# Mutating a minibinder against UDP-glucose dehydrogenase

The starting design is an 80-residue minibinder directed at UDP-glucose dehydrogenase from Bacteroidota.

Target sequence, possibly a single domain of the enzyme: MNKDKIAVIGLGYVGLPLARLFATKFNVVGFDINQSRIEALSNGIDATLEVEEEVLKSVLKTSQNDENGLICSSNLDDIKDCNYYIITVPTPIDKNNRPDLTPLYKSSETVAKVLKKGDIVIYESTVYPPV

Starting design: SPNVRAFHFQQRPGESFEDYGQRFLDALLAGPEKVAEESKPLSPPAERVEVVILDYRLTIDIAKNNNIVDTVLRSLEDEQ

Modelled complex:
Amino acid sequence: MNKDKIAVIGLGYVGLPLARLFATKFNVVGFDINQSRIEALSNGIDATLEVEEEVLKSVLKTSQNDENGLICSSNLDDIKDCNYYIITVPTPIDKNNRPDLTPLYKSSETVAKVLKKGDIVIYESTVYPPV
Amino acid sequence: SPNVRAFHFQQRPGESFEDYGQRFLDALLAGPEKVAEESKPLSPPAERVEVVILDYRLTIDIAKNNNIVDTVLRSLEDEQ
């Protein structure tokens, strides 16, 4: 029986499909600072159209518990008990044709606030097709 | 706290996003040793800390103590 709890930080084009997939086998919290995004996702609606409504609803949970599934949240308290933190925020190209690392910095600072001994942090590549 | 491990789990050249996601899930199911085996670990600390994230290299100026990334790197260094 797997007792790991996974936080997926950033629920964009990459993070949401991963969070949904991981939720088939793990207790997952999808974390994003965009409250409108969290509200829509919690109702099974993915405005980015990456995950179909029925597929998303198949893993959504209505409350925190130890069962497999997905809770979407913008509340830091909901990820403090995770032991995996997977950072999937984008690195868009800024107006000077350089990667904008602000989302990466902000997400790293957020995770640093809750990291504990034994936790694992995994950074995912979010560079979308070569520019 | 000490012993936080950090990894960069990259999509491989030619790997579809679906296959990447499944490989990532399989590694998580197998445990942290499998995650480590398939990942690039963060570099050890130095006078300047370089973080290789998303195939970009960041150089953190140690004299800038308020850098957000430096906060995370200090946590990782203290845990390593």
């Amino acid at each position: 029986m797997n007792k790991d709890k996974i936080a997926v930080i950033g629920l964009g084009y990459v993070g949401l499909p991963l969070a949904r997939l991981f939720a088939t086998k793990f207790n997952v919290v999808g974390f994003d600072i965009n409250q409108s995004r969290i509200e829509a996702l919690s109702n099974g609606i993915d405005a980015t159209l990456e995950v179909e409504e029925e597929v998303l609803k198949s893993v959504l949970k209505t409350s925190q518990n130890d069962e497999n599934g997905l809770i979407c949240s913008s509340n830091l308290d909901d990820i403090k008990d995770c032991n995996y933190y997977i950072i999937t925020v984008p690195t868009p190209i800024d107006k000077n044709n350089r990667p904008d690392l602000t989302p990466l910095y902000k997400s790293s600072e957020t995770v640093a606030k809750v990291l504990k001994k034994g936790d694992i942090v995994i950074y995912e590549s979010t560079v979308y097709p070569p520019v | 706290s000490p012993n936080v491990r950090a990894f960069h789990f990259q999509q491989r050249p030619g790997e579809s996003f679906e296959d990447y996601g499944q490989r990532f899930l399989d590694a998580l199911l197998a445990g942290p040793e499998k995650v480590a085996e398939e990942s690039k670990p963060l570099s050890p600390p130095a006078e300047r800390v370089e973080v290789v994230i998303l195939d970009y290299r960041l150089t953190i100026d140690i004299a800038k103590n308020n850098n957000i990334v430096d906060t995370v790197l200090r946590s990782l260094e203290d845990e390593q």

The binder's first strand pairs with the target strand around V121 and Y123 through backbone hydrogen bonds. Its first helix lays F17, F24, L25, L28 and L29 across a largely hydrophobic target surface around L18 and F22, while later strands meet the target helix bearing Y105.

All structures and binding outcomes here are computational estimates, and none has been measured. Each candidate adds one mutation to the working design, the best sequence so far.

## 1. F17W

With F17W, in the first helix, predicted binding is reduced. Phenylalanine rests on target V14, P17 and L18, whereas tryptophan lies against T126, Y128 and P130 in a shifted pose. The double ring may be too bulky for the original site, and F17 stays.

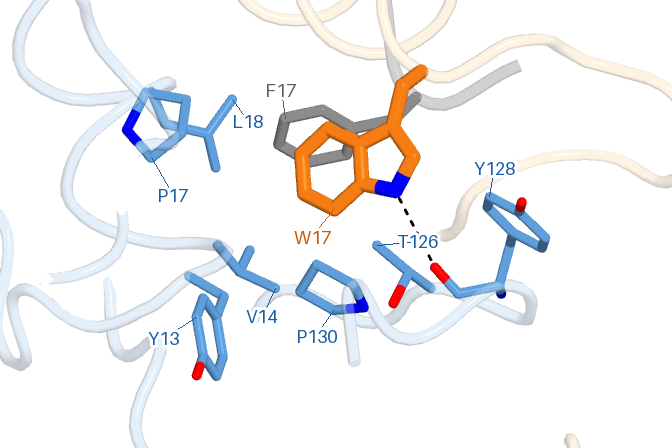
F17W, with the old side chain gray, the new one orange, and target residues including V14, P17, L18 and Y128 blue. Only one of the repeated predictions is pictured each time, with dashes for its possible hydrogen bonds; the text counts only contacts that most of the models share.

## 2. N66G

The loop mutation N66G scores above the starting sequence and enters the working design. Neither residue makes a lasting target contact, but the pose shifts: binder F9 and Q11 gain backbone hydrogen bonds with target S125, while binder Y20 stops packing against target E124. Glycine allows backbone angles that other residues resist, so it may help indirectly by letting the binder settle differently.

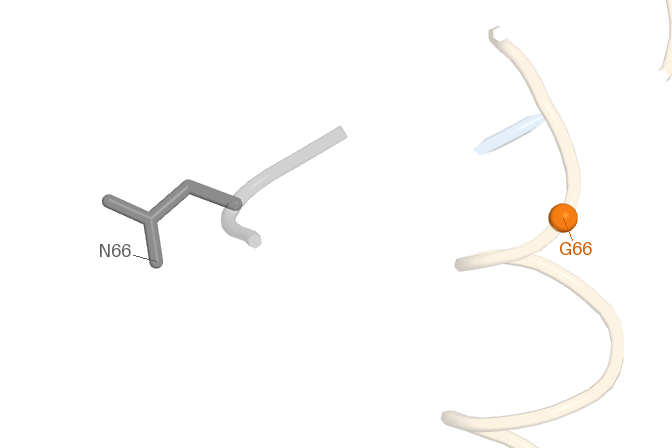
N66G, with the old binder overlaid on the new pose and no target residue near enough to draw.

## 3. Q11E

Q11E, just beyond the first strand, underperforms in silico and is discarded. Glutamine hydrogen-bonds to the target backbone at S125 and V127 and lies against T126 and V127. Glutamate loses these contacts and sits near target E124, where repulsion between like charges may contribute to the shift in pose.

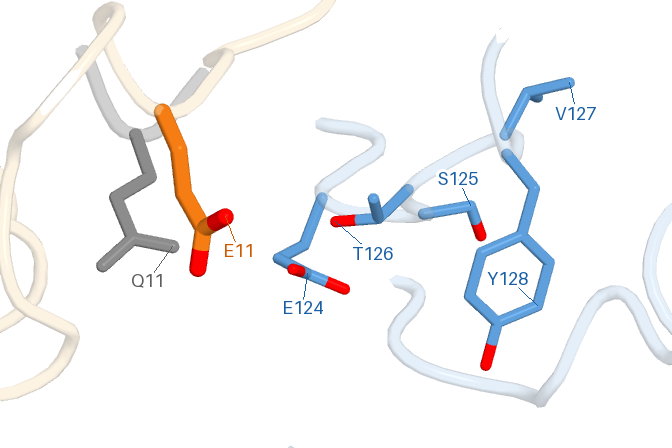
Q11E beside target residues E124 through Y128.

## 4. L25K

L25K, in the first helix, is predicted to be severely damaging, so L25 is retained. Leucine nestles among target L21, F22, K25 and F26. The mutant cannot be placed reliably on the target, leaving no new contacts to inspect. A positive charge probably suits neither this hydrophobic patch nor the target's own lysine.

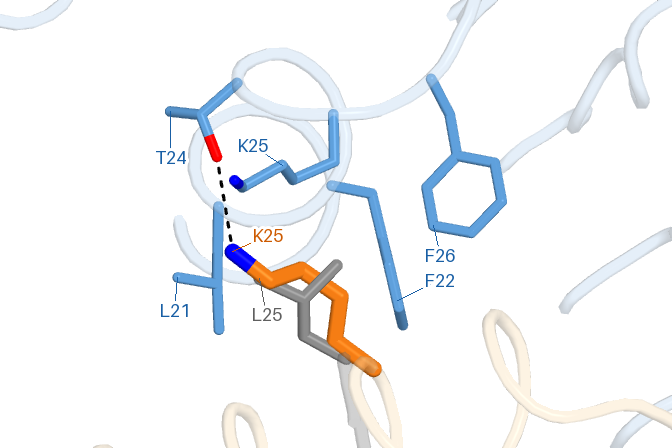
L25K with target L21, F22, T24, K25 and F26.

## 5. Y20K

Y20K, also in the first helix, scores far below the working design and is dropped. Tyrosine hydrogen-bonds to target E124 and the S125 backbone and packs against T126. Lysine forms a salt bridge with E124, but the pose moves, and binder F9 and Q11 lose their backbone bonds to target S125. The charge pair apparently cannot replace that network.

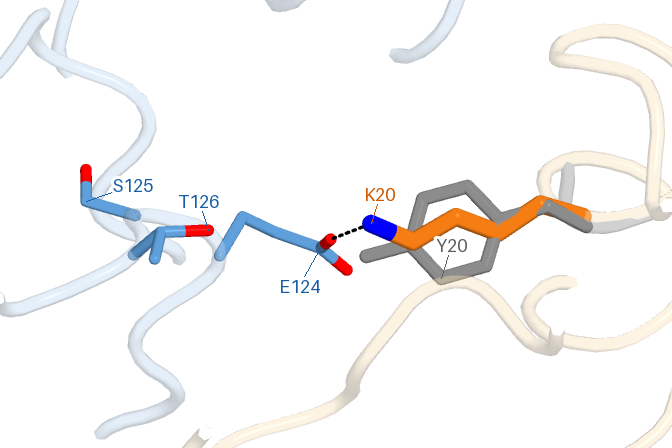
Y20K with target E124, S125 and T126.

## 6. F7D

Predicted binding is greatly improved by F7D, a first-strand mutation that joins N66G in the working design. Aspartate keeps the backbone bonds to target V121 and Y123 but gives up the ring's contact with I120. In the shifted pose, binder R5 takes over that contact, and binder Q10 and Y20 pack against target S125 and E124, respectively, although some packing on target Y123 and V127 is lost. Aspartate adds no contact itself, so the benefit may come from removing the ring.

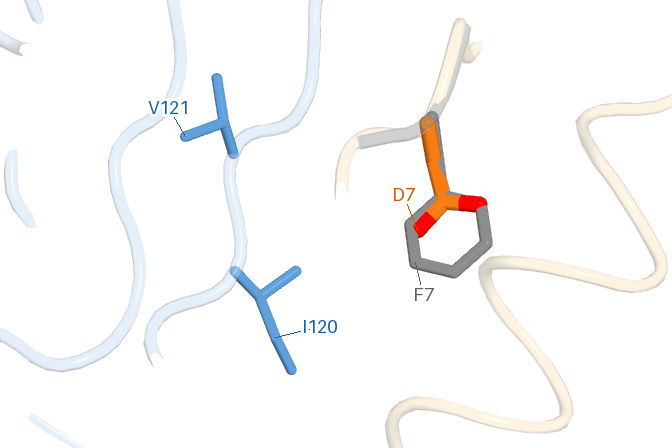
F7D next to target I120 and V121.

## 7. R5F

R5F, in the same strand, leaves predicted binding essentially unchanged and is not adopted. Arginine makes backbone bonds with target D119 and V121 and leans on I120; phenylalanine keeps only the V121 pairing. A new contact between binder P2 and target K117 may offset the losses.

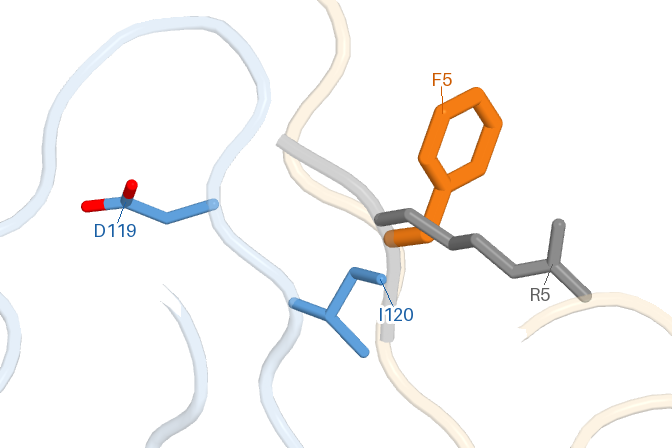
R5F beside target D119 and I120.

## 8. L73F

L73F, in the fourth strand, is predicted to be tolerated without advantage, and L73 stays. Leucine only grazes target L115, V121 and Y123, while phenylalanine packs against S108, L115 and Y123. Binder Q10 and Y20 lose contacts around target S125, perhaps cancelling the local gain.

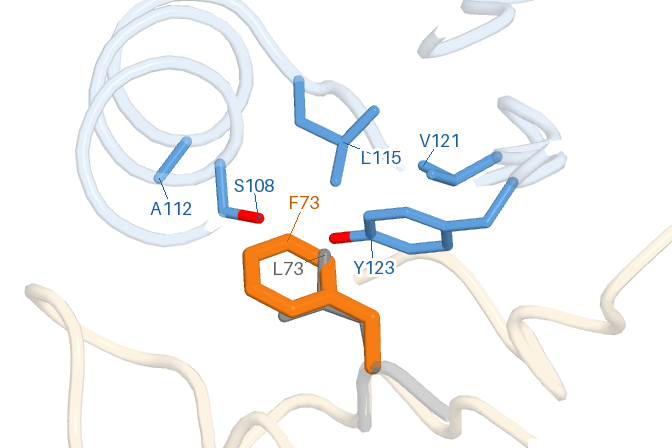
L73F among target S108, A112, L115, V121 and Y123.

## 9. Q10Y

The first-strand mutation Q10Y underperforms badly in silico and is rejected. Glutamine rests against target S125, but tyrosine finds no stable partner. The pose shifts, and binder F9 and Q11 lose their backbone bonds with S125, suggesting that a large ring here disturbs the strand pairing.

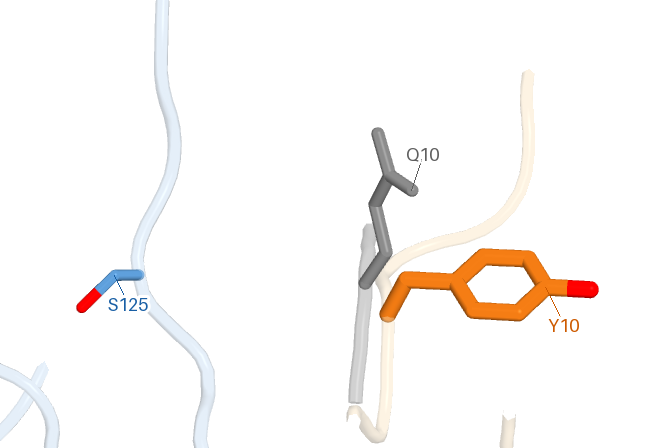
Q10Y with target S125.

## 10. L73A

L73A scores below the working design and is set aside. Alanine loses leucine's light contact with target L115, V121 and Y123, and binder L58 comes away from target Y105. Since phenylalanine is tolerated, this fourth-strand position seems to need some hydrophobic bulk, possibly to support neighboring side chains.

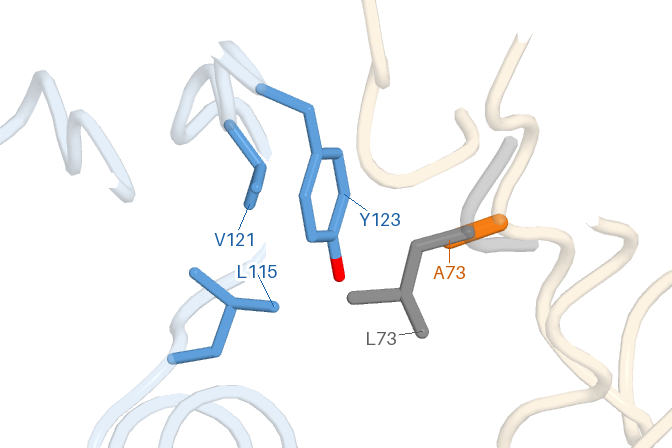
L73A with target L115, V121 and Y123.

## 11. L25K

Applied to the working design that now carries F7D, L25K sharply reduces predicted binding and is again discarded. Leucine still occupies the patch formed by target L21, F22, K25 and F26, and lysine again yields no dependable pose. The apparent need for a nonpolar residue holds in both backgrounds.

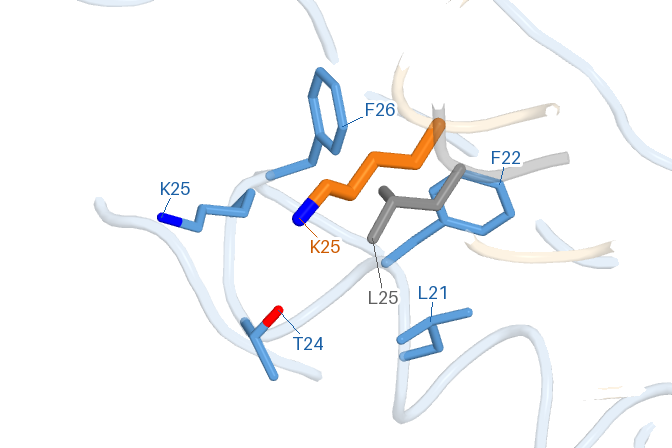
L25K alongside target L21, F22, T24, K25 and F26.

## 12. F17Y

F17Y scores about level with the working design, which keeps F17. Phenylalanine now touches target V14, P17, L18 and T126; tyrosine retains only T126, while binder P2 gains contacts with target K116 and K117. Leaving the V14 patch is therefore not always costly, and may not alone explain the tryptophan result.

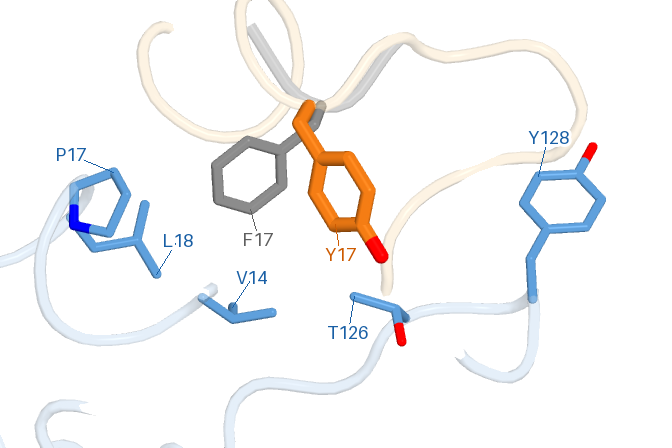
F17Y with target V14, P17, L18, T126 and Y128.

## 13. I53W

In the second strand, I53W is predicted to be damaging and is not kept. Isoleucine sits against Y105, S108 and E109 of the target helix. Tryptophan trades Y105 for A112, and the adjacent binder residue L54 loses target K113. The compact, branched side chain probably fits this helix face better.

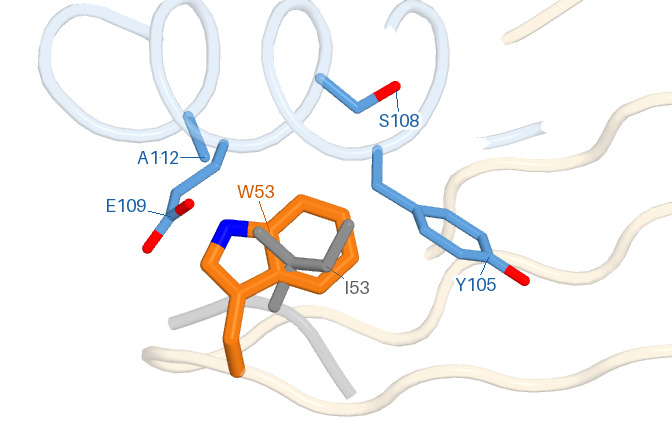
I53W against target Y105, S108, E109 and A112.

## 14. I60V

I60V, in the third strand, scores far below the working design, so I60 remains. Isoleucine reaches target L101, whereas valine, one carbon smaller, holds no steady contact. The pose shifts, and binder Q10, Y20 and F24 lose contacts around target E124 and S125. This small hydrophobic contact may help position the whole binder.

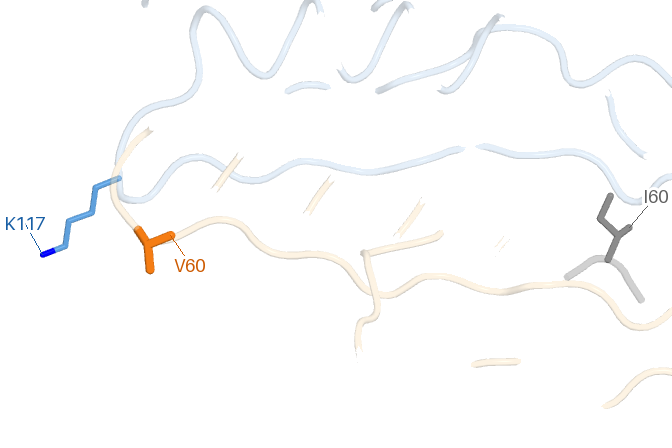
I60V, with the old binder overlaid on the new pose and target K117 drawn.

## 15. K64R

Predicted binding is about the same with the loop mutation K64R, which is not carried forward. Both side chains merely brush target N97, consistent with a peripheral site where exchanging positive residues matters little.

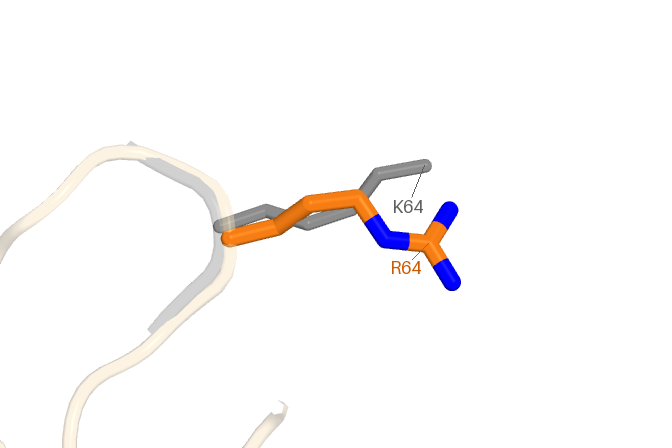
K64R, with no target residue near enough to draw.

## 16. A6N

A6N, in the first strand, performs much like the working design in silico and is left out. Alanine skims target V121, and asparagine also skims Y123. Elsewhere, binder P2 gains target K117, while binder H8, Q10 and Y20 lose contacts with target S125, with no evident net effect.

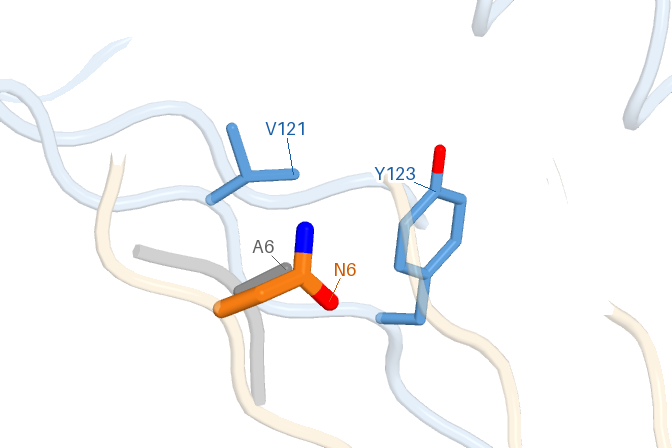
A6N near target V121 and Y123.

## 17. A6S

A6S outperforms the working design in silico and is adopted. Like asparagine, serine adds a faint contact with target Y123 to the one with V121, so its own contacts do not explain the gain. The difference may lie elsewhere: binder Q11 regains packing against target V127, and the S125 contacts survive.

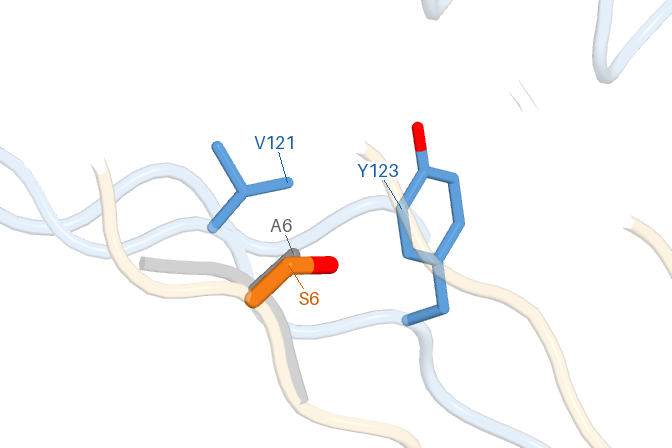
A6S near target V121 and Y123.

## 18. Q11T

With Q11T, predicted binding is greatly reduced, and Q11 is retained. Threonine preserves the backbone bond to target S125 and the packing against T126, but loses both the packing and the hydrogen bond at V127. Binder F17, F24 and L28 also lose contacts. Glutamate likewise fails to engage V127, suggesting that this loop position benefits from glutamine's combination of reach and neutral amide.

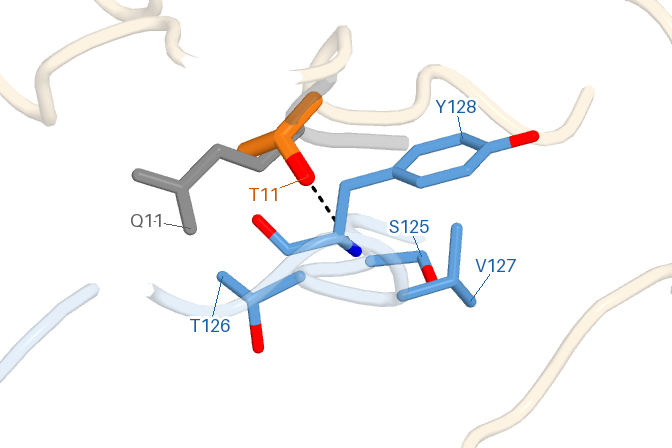
Q11T beside target S125, T126, V127 and Y128.

## The final design

The best design carries S6, D7 and G66, from the mutations A6S, F7D and N66G. It scores far above the starting design, and its interface is predicted with confidence.

Final sequence: SPNVRSDHFQQRPGESFEDYGQRFLDALLAGPEKVAEESKPLSPPAERVEVVILDYRLTIDIAKNGNIVDTVLRSLEDEQ

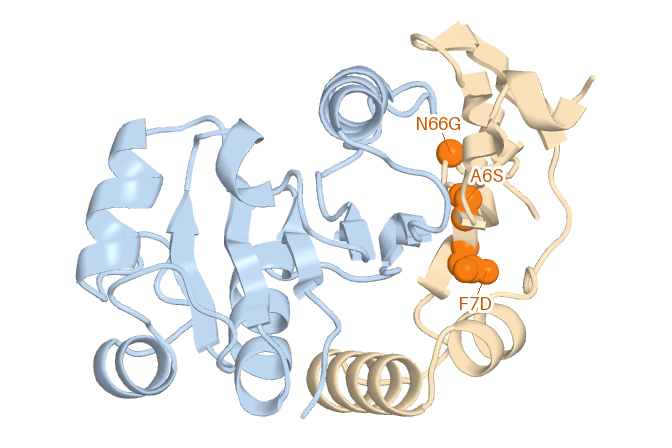
The final complex, with the target pale blue, the binder pale orange and the side chains changed by A6S, F7D and N66G as orange spheres.

## What this target wants from a binder

The predictions favor a binder strand whose backbone, at positions 5, 7, 9 and 11, pairs with the target from D119 to S125. Serine is preferred at binder position 6, aspartate over phenylalanine at 7, and glutamine at 10 and 11. Binder Y20 supports the end of this pairing, and glycine at 66 appears to help indirectly.

Hydrophobic side chains carry most of the remaining modelled interface. Binder F24, L25, L28 and L29 cover the target surface around F22 and F26, while binder I53 and I60 meet the target helix containing Y105 and L101. Binder position 17 accepts phenylalanine or tyrosine, and position 73 leucine or phenylalanine.

Within the binder, the predictions disfavor lysine at 20 or 25, glutamate or threonine at 11, tyrosine at 10, tryptophan at 17 or 53, and shortened side chains at 60 or 73. Overall, they favor side chains that fit their own site while leaving the strand pairing and hydrophobic packing intact.